# A minibinder against catechol 2,3-dioxygenase

The target was catechol 2,3-dioxygenase from Actinomycetota.

Target sequence: MRNLDGAHMRLARPTRDMDAAVRFWVDGLGMTLQGRKLEDGAPYAELAFVGWPEAAWHLEIVKDAVVSPNPTEEDLLVLYLAGPIDEALIGRIKAAGGAAVEARNPYWNEHGVTVEDPDGYRLVLSTRDWS

Starting binder: SLAEELLEEGYTPSMTVLEKKKGKYYVVVGAKSEDGELKIAVVKYPEEEEDKAYDLFEELARASVGKLSSEDLKKLLEYVKSL

Structure prediction before any mutation:
């Protein structure tokens, strides 16, 4: 067992539309689509693994017959980028089905850009450094 | 392992698919060479070996560090559809 502070993190989320979700994270954010589980007889119809292979985390996106996305404005994934947010990145996110939104906490507006994926999950692209 | 064999042959695993069809599990991995050639490898499991199929799927997905073009992804998914 490795130490908890060195663990690789998986964040799992439902989606209403697998193709839309994958497009947002892969085409918008530049992640790699590492795996897809297509048809099965279980309650989950589809599954995708997306991420940056060198990162200590990835997303598991699940299309589920009985569970739908229900994010709040405070369910945030925050990426600390330690610099200004490239307008070209925002453009790619919007083209990939994302939307820039005003964050509920103005701190995030002052220090970054908040976007929603197609299921309403919020991602903060922060100009701050947390390292 | 299949990921190691592909790497030794010059192919980087790039995307892995798990498909269930007519009581069988297929684990399919697309791997790319530096020259841009796509290789597709498949492992088949009987229905009662679902755990083994899922374990291989996760192992190969984790090893899938390459990136497929839209065209290569379409080829991979069409191969899976044809099984």
């Amino acid at each position: 067992m490795r130490n908890l502070d060195g663990a690789h993190m998986r964040l799992a989320r439902p989606t209403r539309d697998m193709d839309a979700a994958v497009r947002f994270w892969v085409d918008g954010l530049g992640m790699t689509l590492q795996g897809r589980k297509l048809e099965d007889g279980a309650p989950y119809a589809e599954l995708a693994f997306v991420g940056w292979p060198e990162a200590a985390w990835h997303l598991e996106i699940v299309k589920d017959a009985v569970v739908s996305p229900n994010p709040t404005e405070e369910d945030l994934l925050v990426l600390y980028l330690a610099g200004p947010i490239d307008e070209a990145l925002i453009g790619r996110i919007k083209a990939a089905g994302g939307a820039a939104v005003e964050a509920r906490n103005p701190y995030w507006n002052e220090h970054g850009v908040t976007v929603e994926d197609p299921d309403g999950y919020r991602l903060v692209l922060s100009t701050r450094d947390w390292s | 392992s299949l990921a190691e064999e592909l790497l030794e042959e010059g192919y980087t695993p790039s995307m892995t698919v798990l498909e269930k069809k007519k009581g069988k599990y297929y684990v399919v991995v697309g791997a790319k060479s530096e020259d841009g050639e796509l290789k597709i490898a498949v492992v088949k499991y009987p229905e009662e070996e679902e755990d083994k199929a899922y374990d291989l799927f996760e192992e190969l997905a984790r090893a899938s560090v390459g990136k497929l073009s839209s065209e290569d992804l379409k080829k991979l998914l069409e191969y899976v559809k044809s099984l």

Every structure and effect described here was computed, and none was confirmed by experiment.

## The first strand and second helix

The first mutant put glutamine in place of Met15, aspartate in place of Phe57 and serine in place of Ala61. In the binder's first strand, Met15 had rested on target Leu33, Gly35 and Arg36. In its second helix, Phe57 had covered target Gly35 through Lys37, Leu47 and Phe49, while Ala61 had met target Gln34 and Phe49. The mutant was predicted to bind far worse, and no reliable complex emerged. Burying a charge against a hydrophobic patch was a likely cause, though the replacements were not separated.

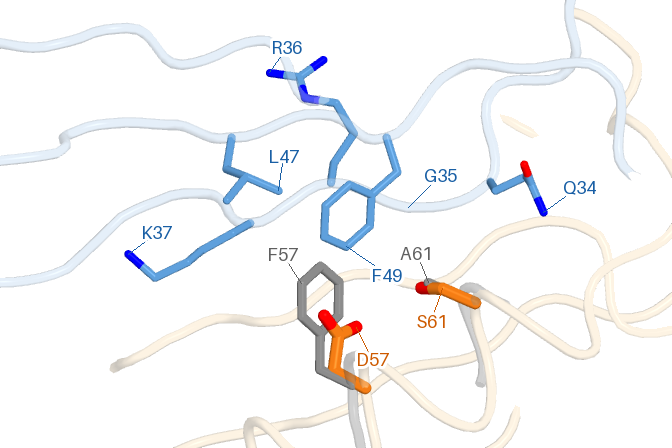
Aspartate in place of Phe57 and serine in place of Ala61, overlaid on the earlier pose near target Gln34, Leu47 and Phe49, with old side chains gray, new ones orange and target residues blue. In every panel, a dashed line is a polar contact in that particular model; the text follows the consensus of the predictions, so the two can differ.

Next came lysine in place of Val17, which had leaned on target Leu38, and phenylalanine in place of Leu77, which had grazed it from the third helix. Predicted affinity fell steeply, leaving the binding mode uncertain. Either charge or extra bulk may have disrupted the packing around that leucine.

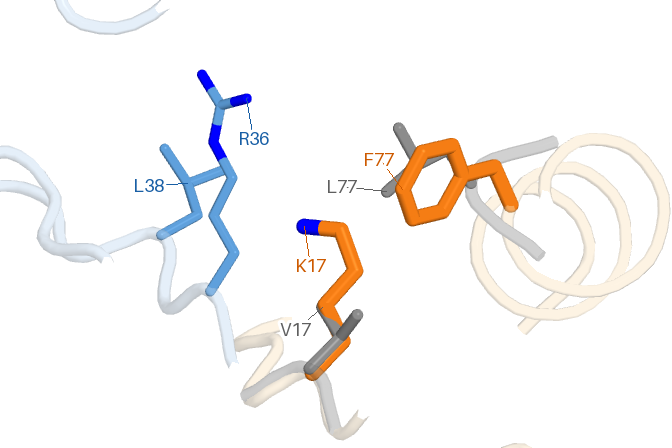
Lysine in place of Val17 and phenylalanine in place of Leu77, near target Arg36 and Leu38.

Another mutant carried asparagine in place of Thr16, whose backbone paired with target Gln34 and Arg36, and leucine in place of Tyr54, which lay against target Lys37. It was predicted to bind worse. Asn16 still bonded to both partners, but Leu54 lost contact, and binder Ala61 and Ser64 lost their hydrogen bonds to target Gln34. Leucine was perhaps too short to do the ring's job.

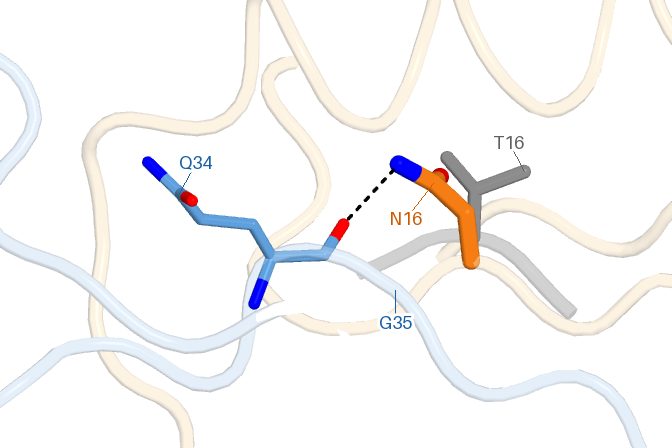
Asparagine in place of Thr16, beside target Gln34 and Gly35.

## The rim and the loop after the second helix

Arginine in place of Leu7 and lysine in place of Glu37 altered binder positions away from the target, and came with aspartate in place of Ser14, which had brushed target Leu33. The combination was predicted to be damaging. Binder Val65 traded its contact with target Pro53 for a hydrogen bond to Thr32, and binder Met15 and Ala61 each lost an interaction, suggesting an indirect shift in fit.

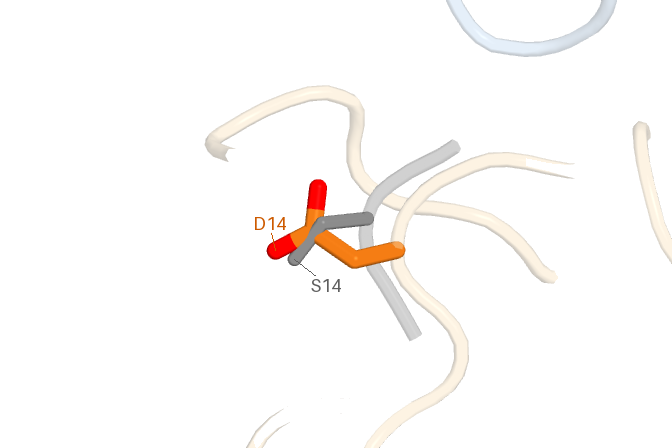
Aspartate in place of Ser14, with no target residue close enough to draw.

Alanine in place of the backbone-paired Thr16 was combined with aspartate in place of Gly66, a loop residue just reaching target Thr32. Predicted affinity rose, and this mutant became the running best. The pairing survived, Asp66 stayed peripheral, and binder Lys67 now bonded to the backbone of target Met31, having started at Gly30. Position 16 apparently needed little side chain, and the loop may have settled more favorably.

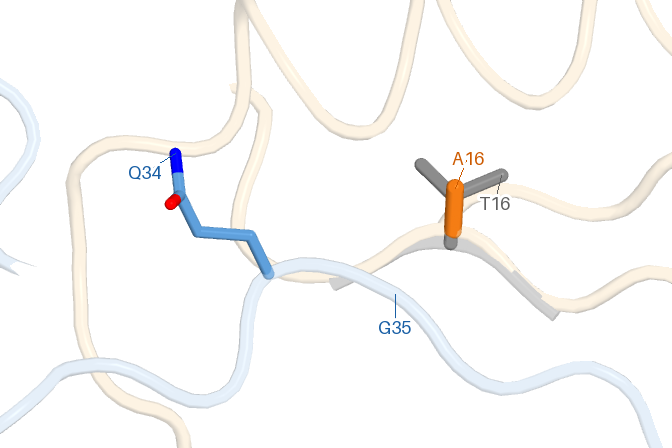
Alanine in place of Thr16, beside target Gln34 and Gly35.

The next mutant had methionine in place of Glu19, which skimmed target Leu38 and Glu39, and tyrosine in place of Lys67, the partner of target Met31. It was predicted to bind more weakly. Met19 lay along target Leu38 through Asp40, and binder Lys20 gained backbone bonds there. However, Tyr67 merely rested on target Thr32, and binder Phe57 left target Lys37. The added contacts seemingly did not offset the losses.

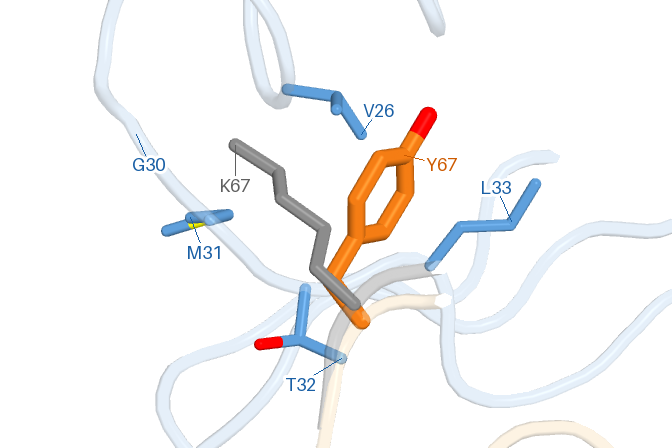
Tyrosine in place of Lys67, near target Gly30, Met31 and Thr32.

Tyrosine in place of Glu58, which formed a salt bridge with target Arg10 and touched Phe49, accompanied glutamine in place of Asp66, at the fringe of target Thr32. This mutant was predicted to bind worse. Tyr58 kept only the Phe49 contact, and Gln66 made none. A bulky ring may have been a poor exchange for the salt bridge.

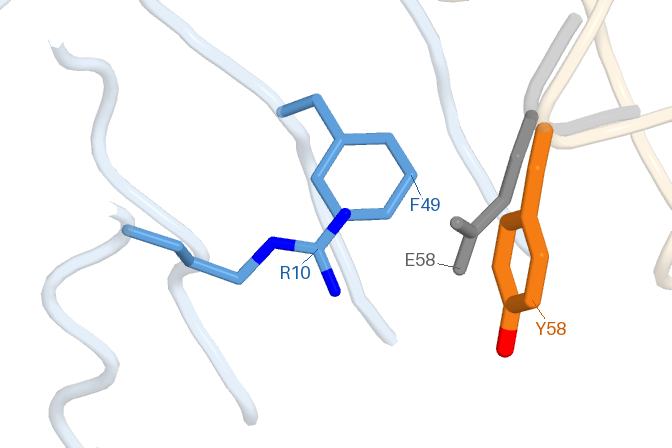
Tyrosine in place of Glu58, near target Arg10 and Phe49.

## The central contacts

Three replacements came together: leucine in place of Met15, then touching target Leu33 and Arg36; tryptophan in place of Tyr54, against target Lys37; and valine in place of Asp66, near target Thr32. The mutant was predicted to bind more tightly and became the running best. Leu15 lay along target Leu33 through Gly35, Trp54 reached Leu47 as well as Lys37, and Val66 made no lasting contact. Better hydrophobic coverage was a plausible reason, though no single replacement could be credited.

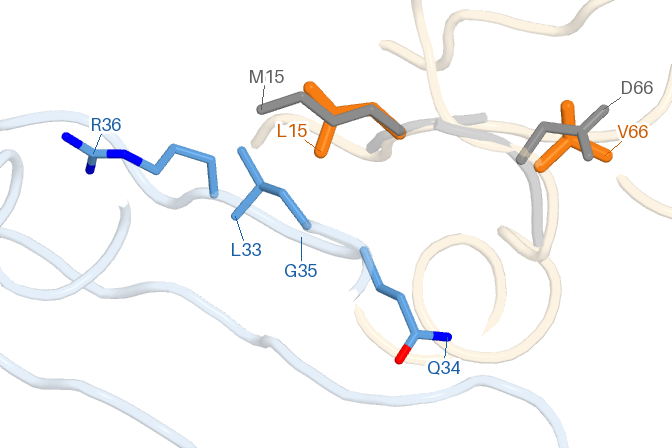
Leucine in place of Met15 and valine in place of Asp66, with target Leu33 through Arg36.

Methionine in place of Arg62, which grazed target Gln34, was tried with aspartate in place of Glu78, which lay off the interface. Both together were predicted to be tolerated, with essentially no change, and were not kept. Their contacts stayed as before, suggesting that neither position contributed much.

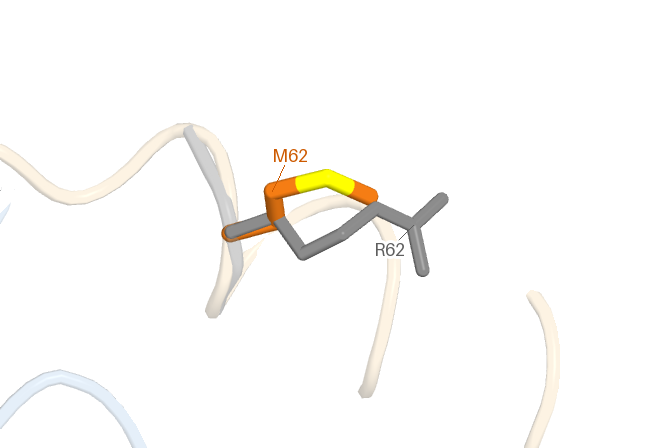
Methionine in place of Arg62, with no target residue within drawing range.

A further mutant put methionine in place of Leu15, glycine in place of Ala16 and alanine in place of Glu58. The old residues had covered target Leu33 through Gly35, paired with the target strand, and engaged target Arg10 and Phe49, respectively. Predicted affinity fell. Met15 resumed its earlier contacts and Gly16 kept the pairing, but Ala58 lost both partners. That gap, or glycine's flexibility, could have been responsible.

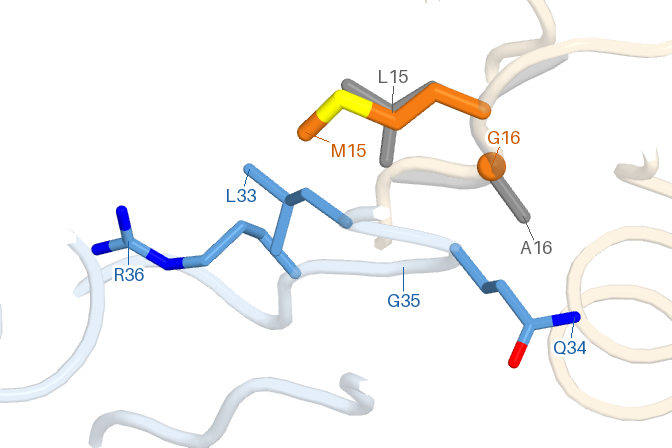
Methionine in place of Leu15 and glycine in place of Ala16, along target Leu33 through Arg36.

Valine in place of Leu15, which spanned target Leu33 through Gly35, was paired with threonine in place of Lys67, which bonded to target Met31. The pair was predicted to be damaging. Val15 reached only target Leu33, which binder Leu73 now also touched, and Thr67 bonded to target Thr32 instead. Both side chains may have been too short.

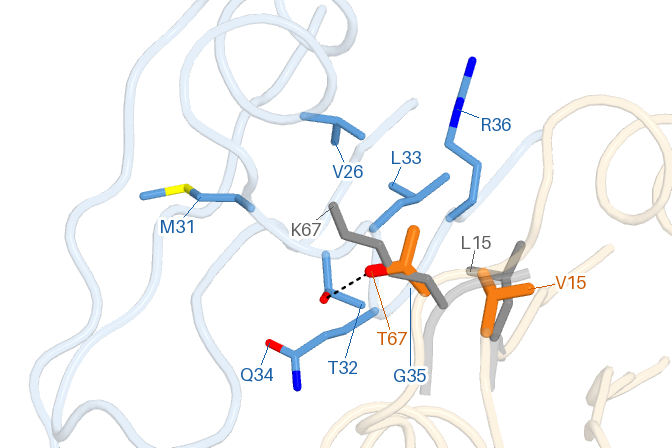
Valine in place of Leu15 and threonine in place of Lys67, near target Met31 through Arg36.

Glutamate in place of Leu15 and glutamate in place of Phe57 changed the residues covering target Leu33 through Arg36, Leu47 and Phe49. The mutant was predicted to bind far worse and could not be placed reliably. Burying carboxylates on this largely nonpolar surface would probably cost them their water with little in return.

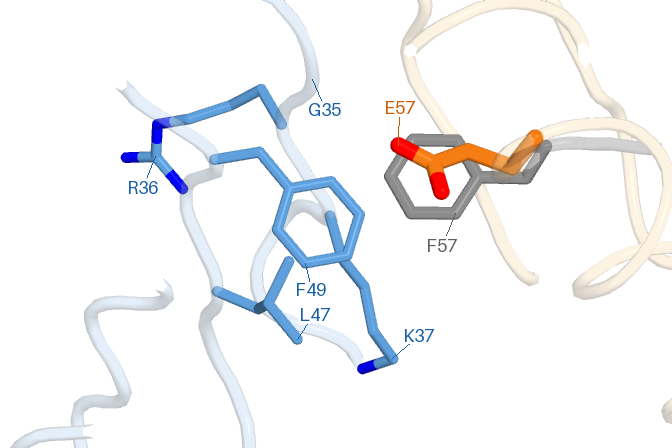
Glutamate in place of Phe57, superimposed on the earlier pose near target Leu47 and Phe49.

The same surface was involved with glycine in place of Leu15 and leucine in place of Phe57, joined by arginine in place of Lys20, which skimmed target Asp40. Predicted affinity again fell sharply, with no dependable arrangement of the chains. The central positions gained no charge this time, so size and shape probably mattered too.

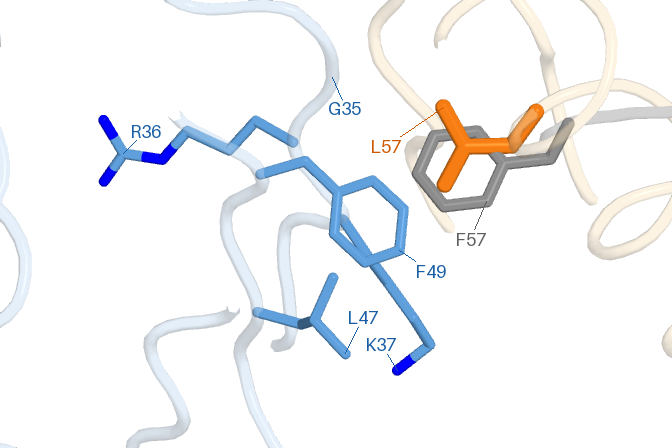
Leucine in place of Phe57, near target Gly35 through Lys37, Leu47 and Phe49.

## The flanks and the strand pairing

Glutamate in place of Lys20, near target Asp40, came with leucine in place of Val65, which sat against target Pro53. This mutant was predicted to bind more weakly. Glu20 remained near the aspartate, while Leu65 only grazed the proline. Charge repulsion and looser packing were both possible causes.

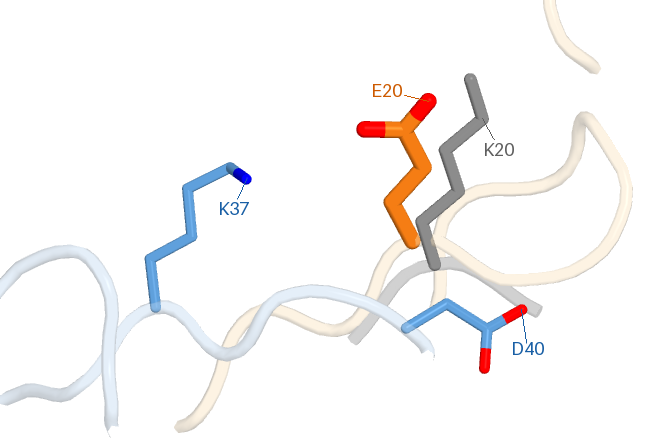
Glutamate in place of Lys20, near target Lys37 and Asp40.

Then came alanine in place of Glu19, by now resting on target Leu38, and glutamate in place of Leu73, a third-helix residue without a regular target partner. The pair was predicted to be advantageous and became the running best. Ala19 only brushed target Leu38, and Glu73 brushed Leu33, so the contacts did not explain the gain. Removing a negative charge near target Glu39 and Asp40 may have helped.

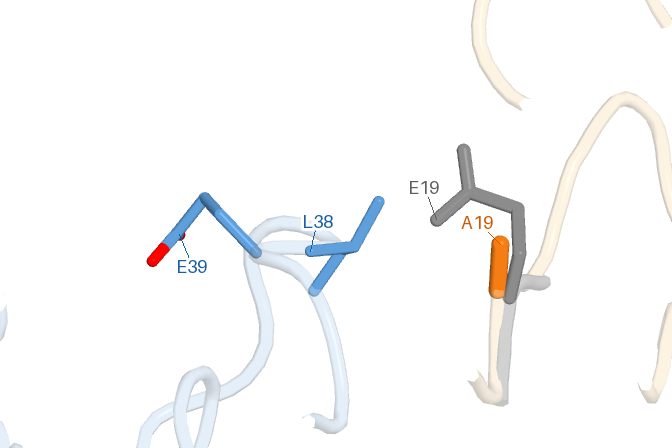
Alanine in place of Glu19, beside target Leu38 and Glu39.

Isoleucine in place of Glu58, the partner of target Arg10 and Phe49, was combined with serine in place of Ala61, which met target Gln34 and Phe49. Predicted affinity held about level, and the running best stayed. Ser61 preserved alanine's contacts, while Ile58 kept Phe49 without the salt bridge. That bridge therefore seemed dispensable when a suitable side chain covered the ring.

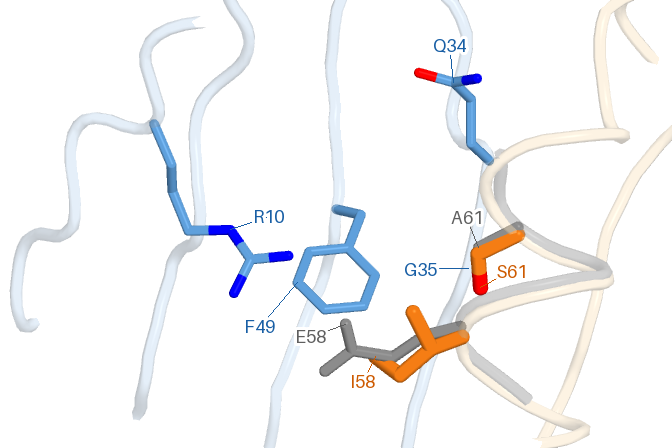
Isoleucine in place of Glu58 and serine in place of Ala61, near target Arg10, Gln34 and Phe49.

Serine in place of Ala61, beside target Gln34 and Phe49, returned with asparagine in place of the backbone-paired Ala16 and arginine in place of Ala19, near target Leu38. The mutant was predicted to bind far worse. Asn16 added a hydrogen bond to target Gln34 and Arg19 formed a salt bridge with target Asp40, although binder Leu15 lost its Gln34 contact. The contacts hardly explained so large a fall, but both mutants carrying Asn16 had fared poorly, making it a suspect.

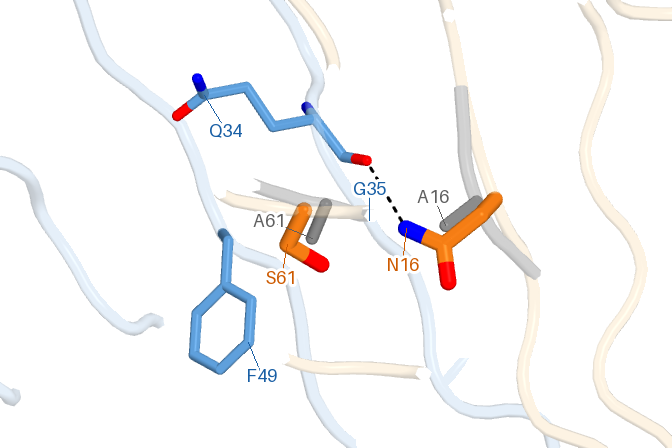
Asparagine in place of Ala16 and serine in place of Ala61, around target Gln34, Gly35 and Phe49.

## The whole interface

The best design carried Leu15, Ala16, Ala19, Trp54, Val66 and Glu73. It was predicted to bind far better than the starting binder, with a confidently modelled interface.

Final binder: SLAEELLEEGYTPSLAVLAKKKGKYYVVVGAKSEDGELKIAVVKYPEEEEDKAWDLFEELARASVVKLSSEDEKKLLEYVKSL

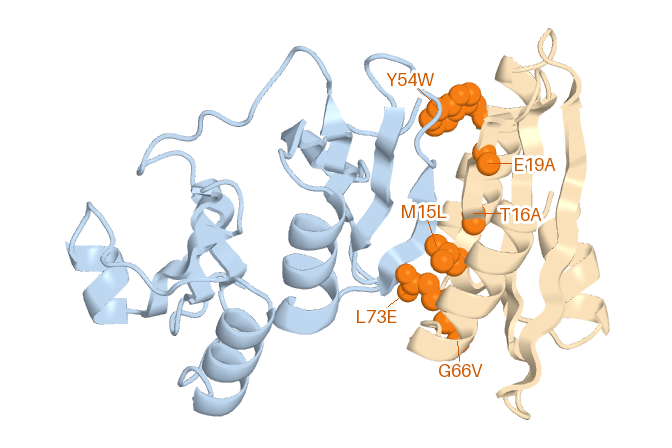
The final complex, with the target pale blue, the binder pale orange and side chains that differ from the start as orange spheres.

The predictions favored a binder strand that paired through positions 16 and 18 with the backbone of target Gln34, Arg36 and Leu38, with small side chains at 16 and 19. Around it they favored hydrophobic cover: Leu15 over target Leu33, Val17 against Leu38, and the aromatic Trp54 and Phe57 over the patch formed by target Lys37, Leu47 and Phe49.

Binder position 58 suited glutamate or isoleucine against target Phe49, and 61 suited a small residue. In the loop, the favored designs kept Ser64 bonded to target Gln34, Val65 on Pro53 and Lys67 reaching the Met31 backbone.

The predictions disfavored charge at binder positions 15, 17 and 57, smaller side chains at 15, 54 and 57, asparagine at 16 and glutamate at 20. Each of these preferences was inferred from replacements made in combination.